Student: The target is a DUF306 domain-containing protein from Gammaproteobacteria. Its site mixes an exposed strand edge, a partly hydrophobic helix, and arginine and lysine side chains. How does a binder cover the greasy parts while leaving the polar groups satisfied?

Here is the target: MHNRSFLNICAILLMLRFNLLPTLAQQDPTLENTSWKLVSIHGFDDSEFIPSNPENYLLRFRLENRLQIEADCNQAGATWGLDGDSFTLRQLVTTRKLCIQPSLFNRYIMNLDQAASLMLEGDRLIIKSASEVDWMEFEPYVLTPSF

And the starting minibinder, 73 residues long: MPDFSKMTFKDFYEYLEENFFEFFYDFSNLPGVIEGPPSFLFDNGNIYFIMPDGRGRRLSEEESAALRRLMRQ

Tutor: The structures and binding changes here all come from computational prediction, and none is measured in a lab. At the start, the binder's first strand pairs with the target's, with backbone hydrogen bonds from binder F40 and F42 to target T94 and L92. Binder M71 rests against the target helix. Each round is compared with the parent sequence, meaning the best design so far.

Student: Characterise the effect of V33->F, in a binder loop.

Tutor: Favourable: predicted binding improves greatly. Valine and phenylalanine both only graze target V93, so the local contact doesn't explain it. Elsewhere, binder K10 gains contact with target L98 and binder L30 with target V93, while binder L41 leaves target L92. The larger ring may shift how the binder sits. F33 joins the parent sequence.

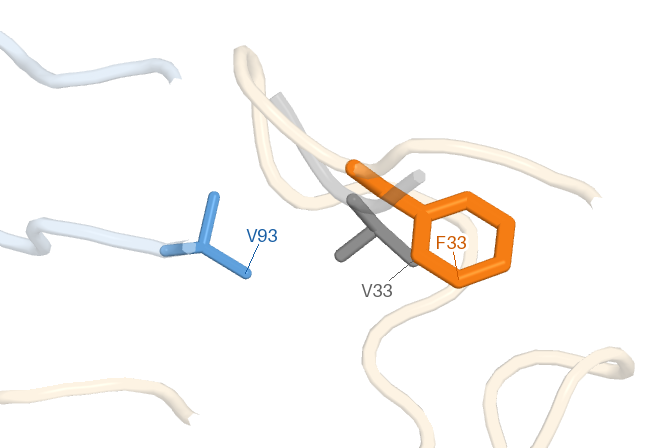
V33->F beside target V93, with the old side chain in gray, the new one in orange and target residues in blue. The close-ups each come from a single predicted structure, whose polar contacts are dashed; some don't hold up in repeat predictions, and the text doesn't count them.

Student: Does S39->H, in the first strand, bind more tightly or more loosely than the parent sequence?

Tutor: Much more loosely, by prediction. Serine lies against target T95, whereas the histidine variant has no reliable docked arrangement. A bulky ring may fit poorly beside the paired strands, but that is an inference. Serine stays.

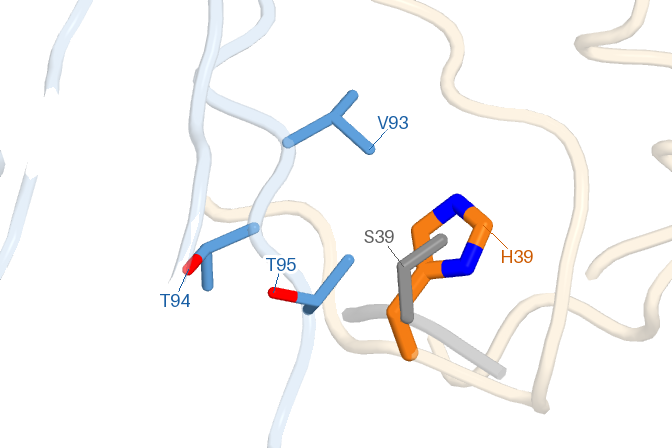
S39->H with target V93, T94 and T95.

Student: Would D43->Q, further along that strand, hurt how the binder sticks?

Tutor: Yes, it's predicted to hurt badly. Aspartate contacts target Q91, and the glutamine variant cannot be placed with confidence. The substitution lengthens the side chain and removes a negative charge, which may matter at a site this rich in basic residues. D43 is retained.

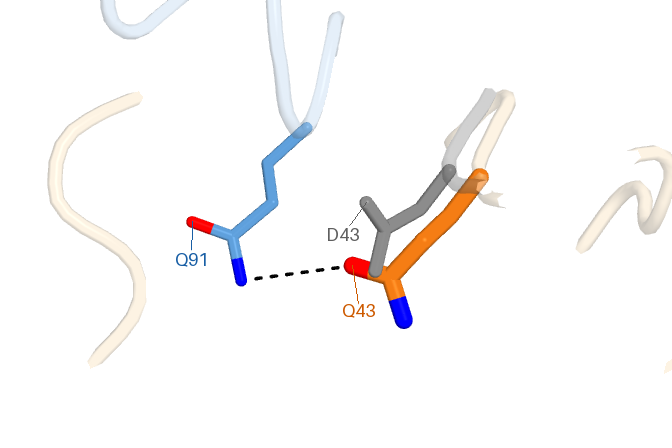
D43->Q with target Q91.

Student: Does S39->A weaken or strengthen the grip?

Tutor: It weakens the predicted grip, though less than histidine does. Serine's contact with target T95 gives way to glancing contacts with target V93, T94 and T95. Alanine is small, so bulk alone cannot explain both results, and serine's hydroxyl may contribute. The parent sequence stands.

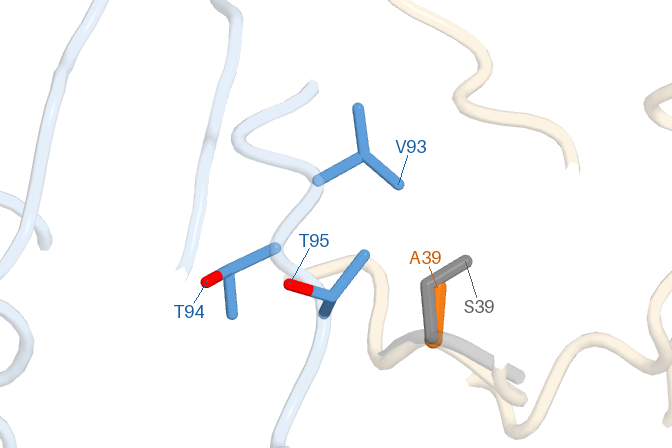
S39->A with target V93, T94 and T95.

Student: Before I put Y13->L on the order sheet, does it hurt binding?

Tutor: Yes, predicted binding suffers severely. This tyrosine, in the binder's first helix, only brushes target R96, yet the leucine variant has no trustworthy placement. So light a contact doesn't account for the loss. Perhaps the ring also supports the binder's own structure. Y13 stays.

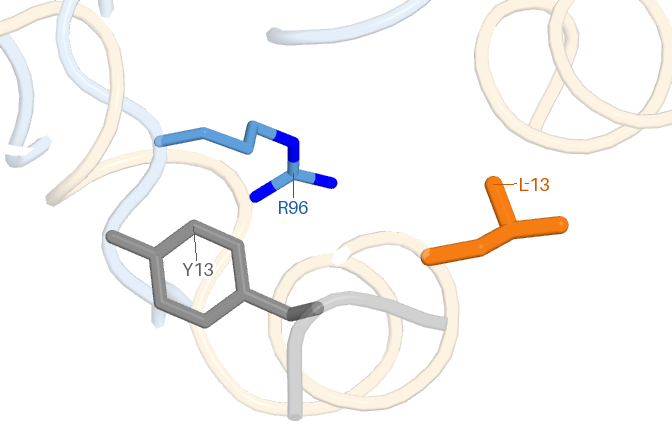
Y13->L with target R96, the variant overlaid on the earlier design's pose.

Student: Does F9->Q, in the same helix, strengthen binding?

Tutor: Yes, it strengthens modelled binding greatly. Phenylalanine lies against target R96, while glutamine contacts target L98 and hydrogen-bonds to target N106. Binder Y13 now settles against target R96 and L98, and binder E17 forms a salt bridge with that arginine, although binder I34 loses target A76.

An amide offers hydrogen bonds that a phenyl ring cannot, and removing the ring may also open the arginine to other partners. Q9 is carried forward.

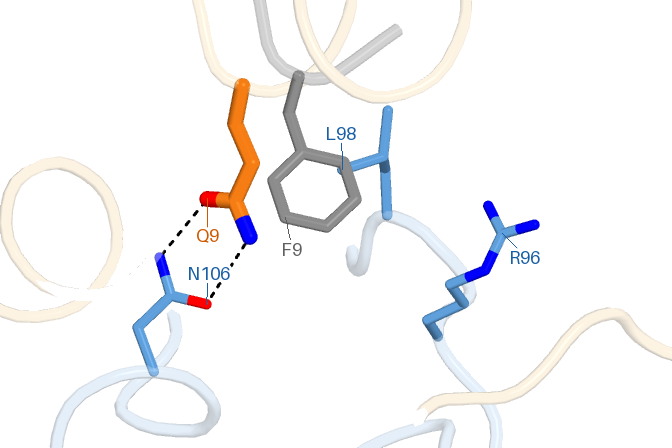
F9->Q with target R96, L98 and N106.

Student: What is the effect of N44->R, in the loop after the first strand?

Tutor: Neutral: predicted binding is essentially unaltered. Asparagine hardly reaches target R90. Arginine makes fuller contact but brings two positive charges together, and those effects may cancel. N44 remains.

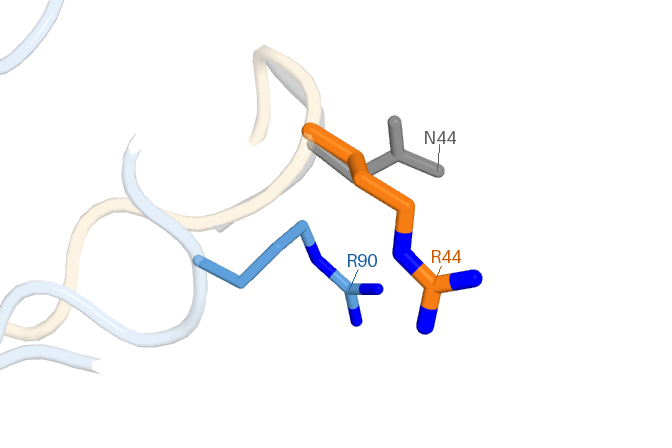
N44->R with target R90.

Student: Take Y13->T together with I50->S, in the second strand. Tighter or looser?

Tutor: Far looser, in the prediction. Binder Y13 rests on target R96 and L98, and binder I50 skims target V93 and R96, but neither replacement keeps a consistent target contact. The salt bridge from binder E17 disappears, as does the contact between binder K10 and target L98. Binder Q9 trades its hydrogen bond to target N106 for bonds and packing with target R96.

Small polar side chains probably cannot fill the space the larger ones leave, though this round cannot divide the blame. Neither substitution is kept.

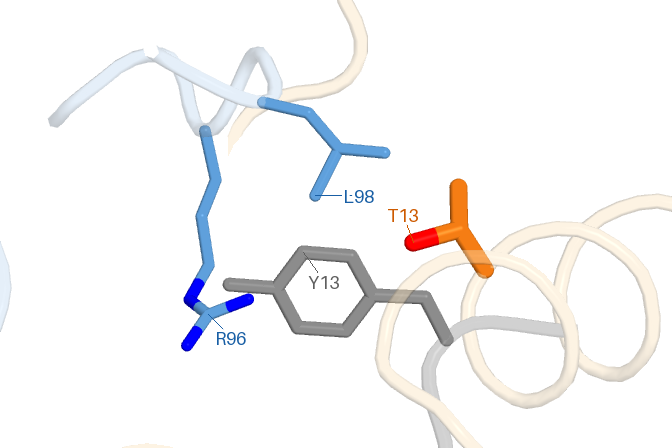
Y13->T with target R96 and L98.

Student: Would S39->R hurt how the binder sticks?

Tutor: Yes, it's expected to hurt a great deal. In the current parent sequence, serine lightly touches target V93 through R96. Arginine presses more closely on target V93, T94 and T95, but binder I34 loses target Q75 and T95, and binder P38 loses its backbone hydrogen bond with target R96. The long side chain seems to gain its contacts by displacing the neighbouring loop. Serine stays.

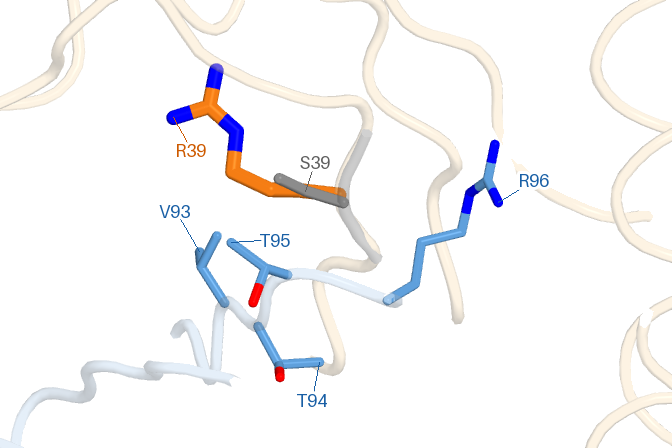
S39->R with target V93, T94, T95 and R96.

Student: Does I50->V weaken or strengthen the grip?

Tutor: Neither, the computed grip is essentially unchanged. Valine gives up isoleucine's faint contacts with target V93 and R96, while binder N44 gains contact with target R90. Those faint contacts therefore look dispensable. That hints at the tyrosine as the costlier loss in the earlier pair, but valine remains hydrophobic and serine does not, so it isn't proof. I50 is retained.

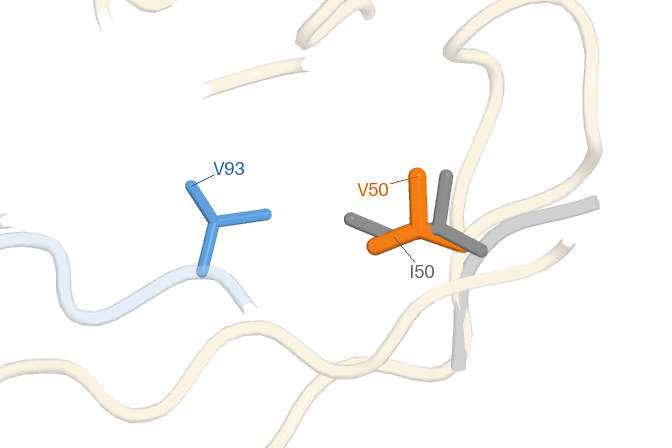
I50->V with target V93.

Student: Do P37->E, in the loop before the first strand, and F40->L, within it, together strengthen binding?

Tutor: Yes, they strengthen predicted binding. Glutamate keeps proline's contact with target T95 and adds a salt bridge to target K97. Leucine, like phenylalanine, lies against target R96 and makes the backbone hydrogen bond to target T94. The new charge pair is a plausible cause, but neither substitution appears alone, so the credit belongs to the combination. Both enter the parent sequence.

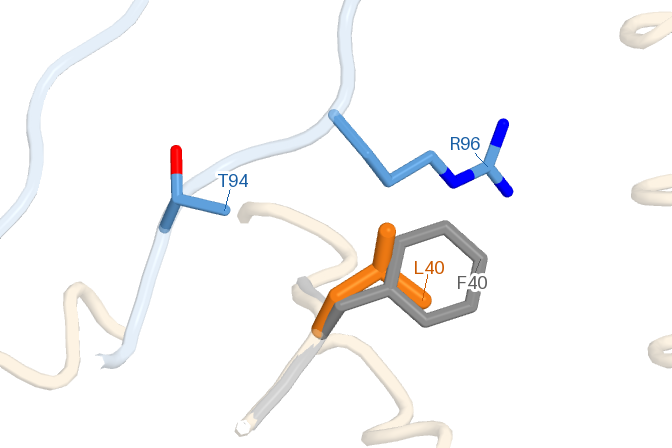
F40->L with target T94 and R96.

Student: Characterise M71->F, in the binder's second helix.

Tutor: Neutral: modelled binding is about the same. Methionine already covers target N106, I109 and M110, and the ring also reaches target F105. The backbones of binder S39 and I50 gain hydrogen bonds to target R96, while binder I34 loses target T95 and binder F42 loses target M110. The gains and losses may offset each other. M71 stays.

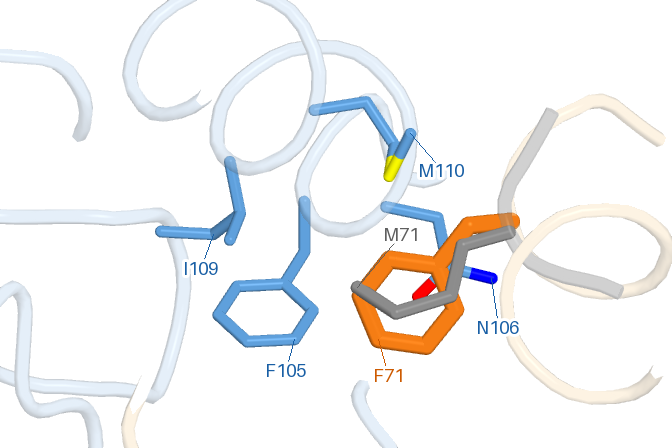
M71->F with target F105, N106, I109 and M110.

Student: Next door, does L70->M bind more tightly or more loosely?

Tutor: Neither; it is predicted to bind about as well. Both side chains just graze target N106, so this looks like a mild hydrophobic exchange at the rim. A hydrogen bond appears between binder N44 and target R90, without evident benefit. The parent sequence keeps L70.

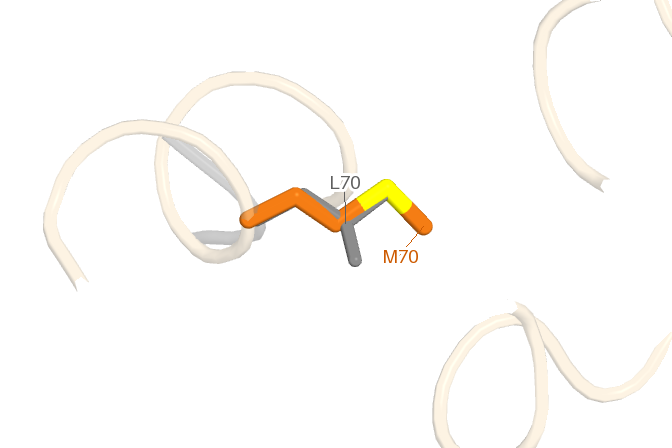
L70->M, with no target residue near enough to be drawn.

Student: Would K10->M, in the first helix, plus M71->Y hurt?

Tutor: No, the prediction shows no real effect. Methionine contacts target L98 just as lysine does, which suggests that lysine's hydrocarbon stem serves there. Tyrosine, like phenylalanine before it, keeps target N106, I109 and M110 and adds target F105, again with no clear reward. Neither substitution is adopted.

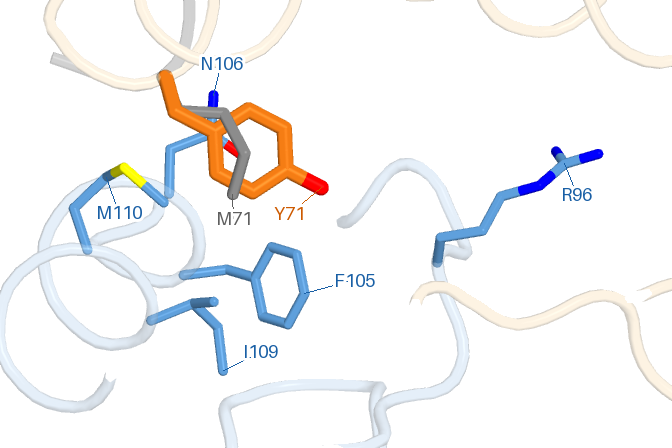
M71->Y with target R96, F105, N106, I109 and M110.

Student: Do S39->P and L41->Y, both in the first strand, weaken or strengthen the grip?

Tutor: They weaken the predicted grip. Proline replaces serine's light touches with packing against target V93 and a backbone hydrogen bond to target R96. Tyrosine keeps leucine's contacts with target Q91 and V93. Binder N44 and I50 also gain hydrogen bonds, to target R90 and R96 respectively.

However, the binder's loop loses support: L30 leaves target Q91, I34 leaves target Q75, and P31 loses its backbone hydrogen bond to target R66. Proline's rigidity, tyrosine's bulk or both could be responsible. The pair is dropped.

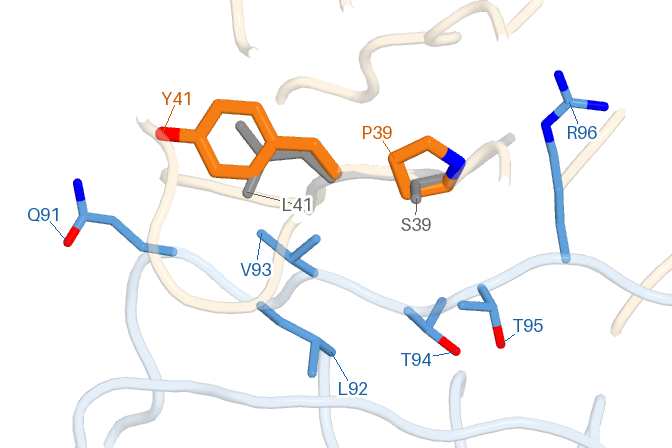
S39->P and L41->Y with target Q91 through R96.

Student: Before I order P2->D with R68->Y, do they hurt binding?

Tutor: No, they are predicted to be essentially neutral. Position 2, in the binder's opening loop, has no lasting target contact either way. In the second helix, arginine brushes target M110 and D113, while tyrosine lies more fully against M110 alone. A ring suits a methionine neighbour, but no advantage shows, and neither substitution is kept.

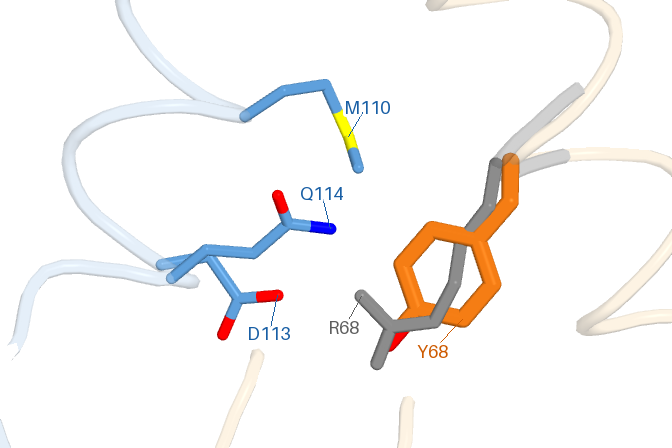
R68->Y with target M110, D113 and Q114.

Student: Which design ranks best overall?

Tutor: The one carrying F9->Q, V33->F, P37->E and F40->L. It is predicted to bind far better than the start, with a confidently modelled interface.

Its sequence is: MPDFSKMTQKDFYEYLEENFFEFFYDFSNLPGFIEGEPSLLFDNGNIYFIMPDGRGRRLSEEESAALRRLMRQ

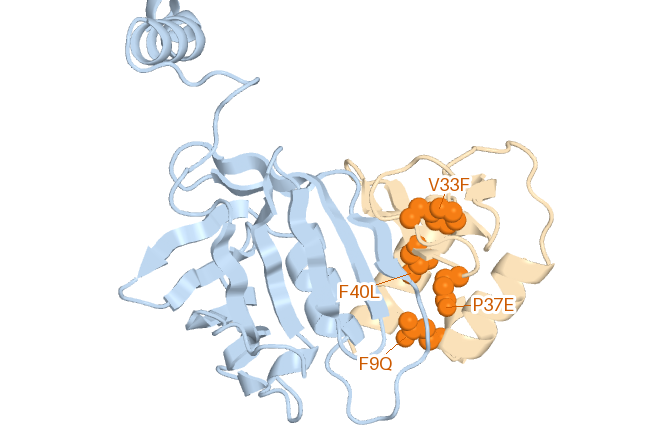
The whole final complex, with the target in pale blue, the binder in pale orange and side chains that differ from the start as orange spheres.

Student: So what does this target want from a binder?

Tutor: The predictions favour a paired strand, with binder positions 40 and 42 bonding to the backbone of target T94 and L92. Hydrophobic side chains surround that pairing: binder L30, I34 and L41 cover the target's strand surface, while binder F42 and M71 meet its helix around I109 and M110.

Around target R96 and L98, they favour glutamine at binder position 9, which also reaches target N106, and tyrosine at 13. They favour acidic partners for the basic residues, with binder E17, E37 and D43 pairing with target R96, K97 and R90 in the final model, although E37's benefit is seen only alongside L40. Phenylalanine is preferred to valine at binder position 33, apparently for an indirect reason.

On the binder, the predictions give no clear reward for aromatic rings at 68 or 71, or for arginine at 44. They argue against swapping Y13 for a smaller side chain, exchanging D43 for glutamine, or replacing the small, polar S39, where added contact can come at the expense of the neighbouring loop's hold on the target.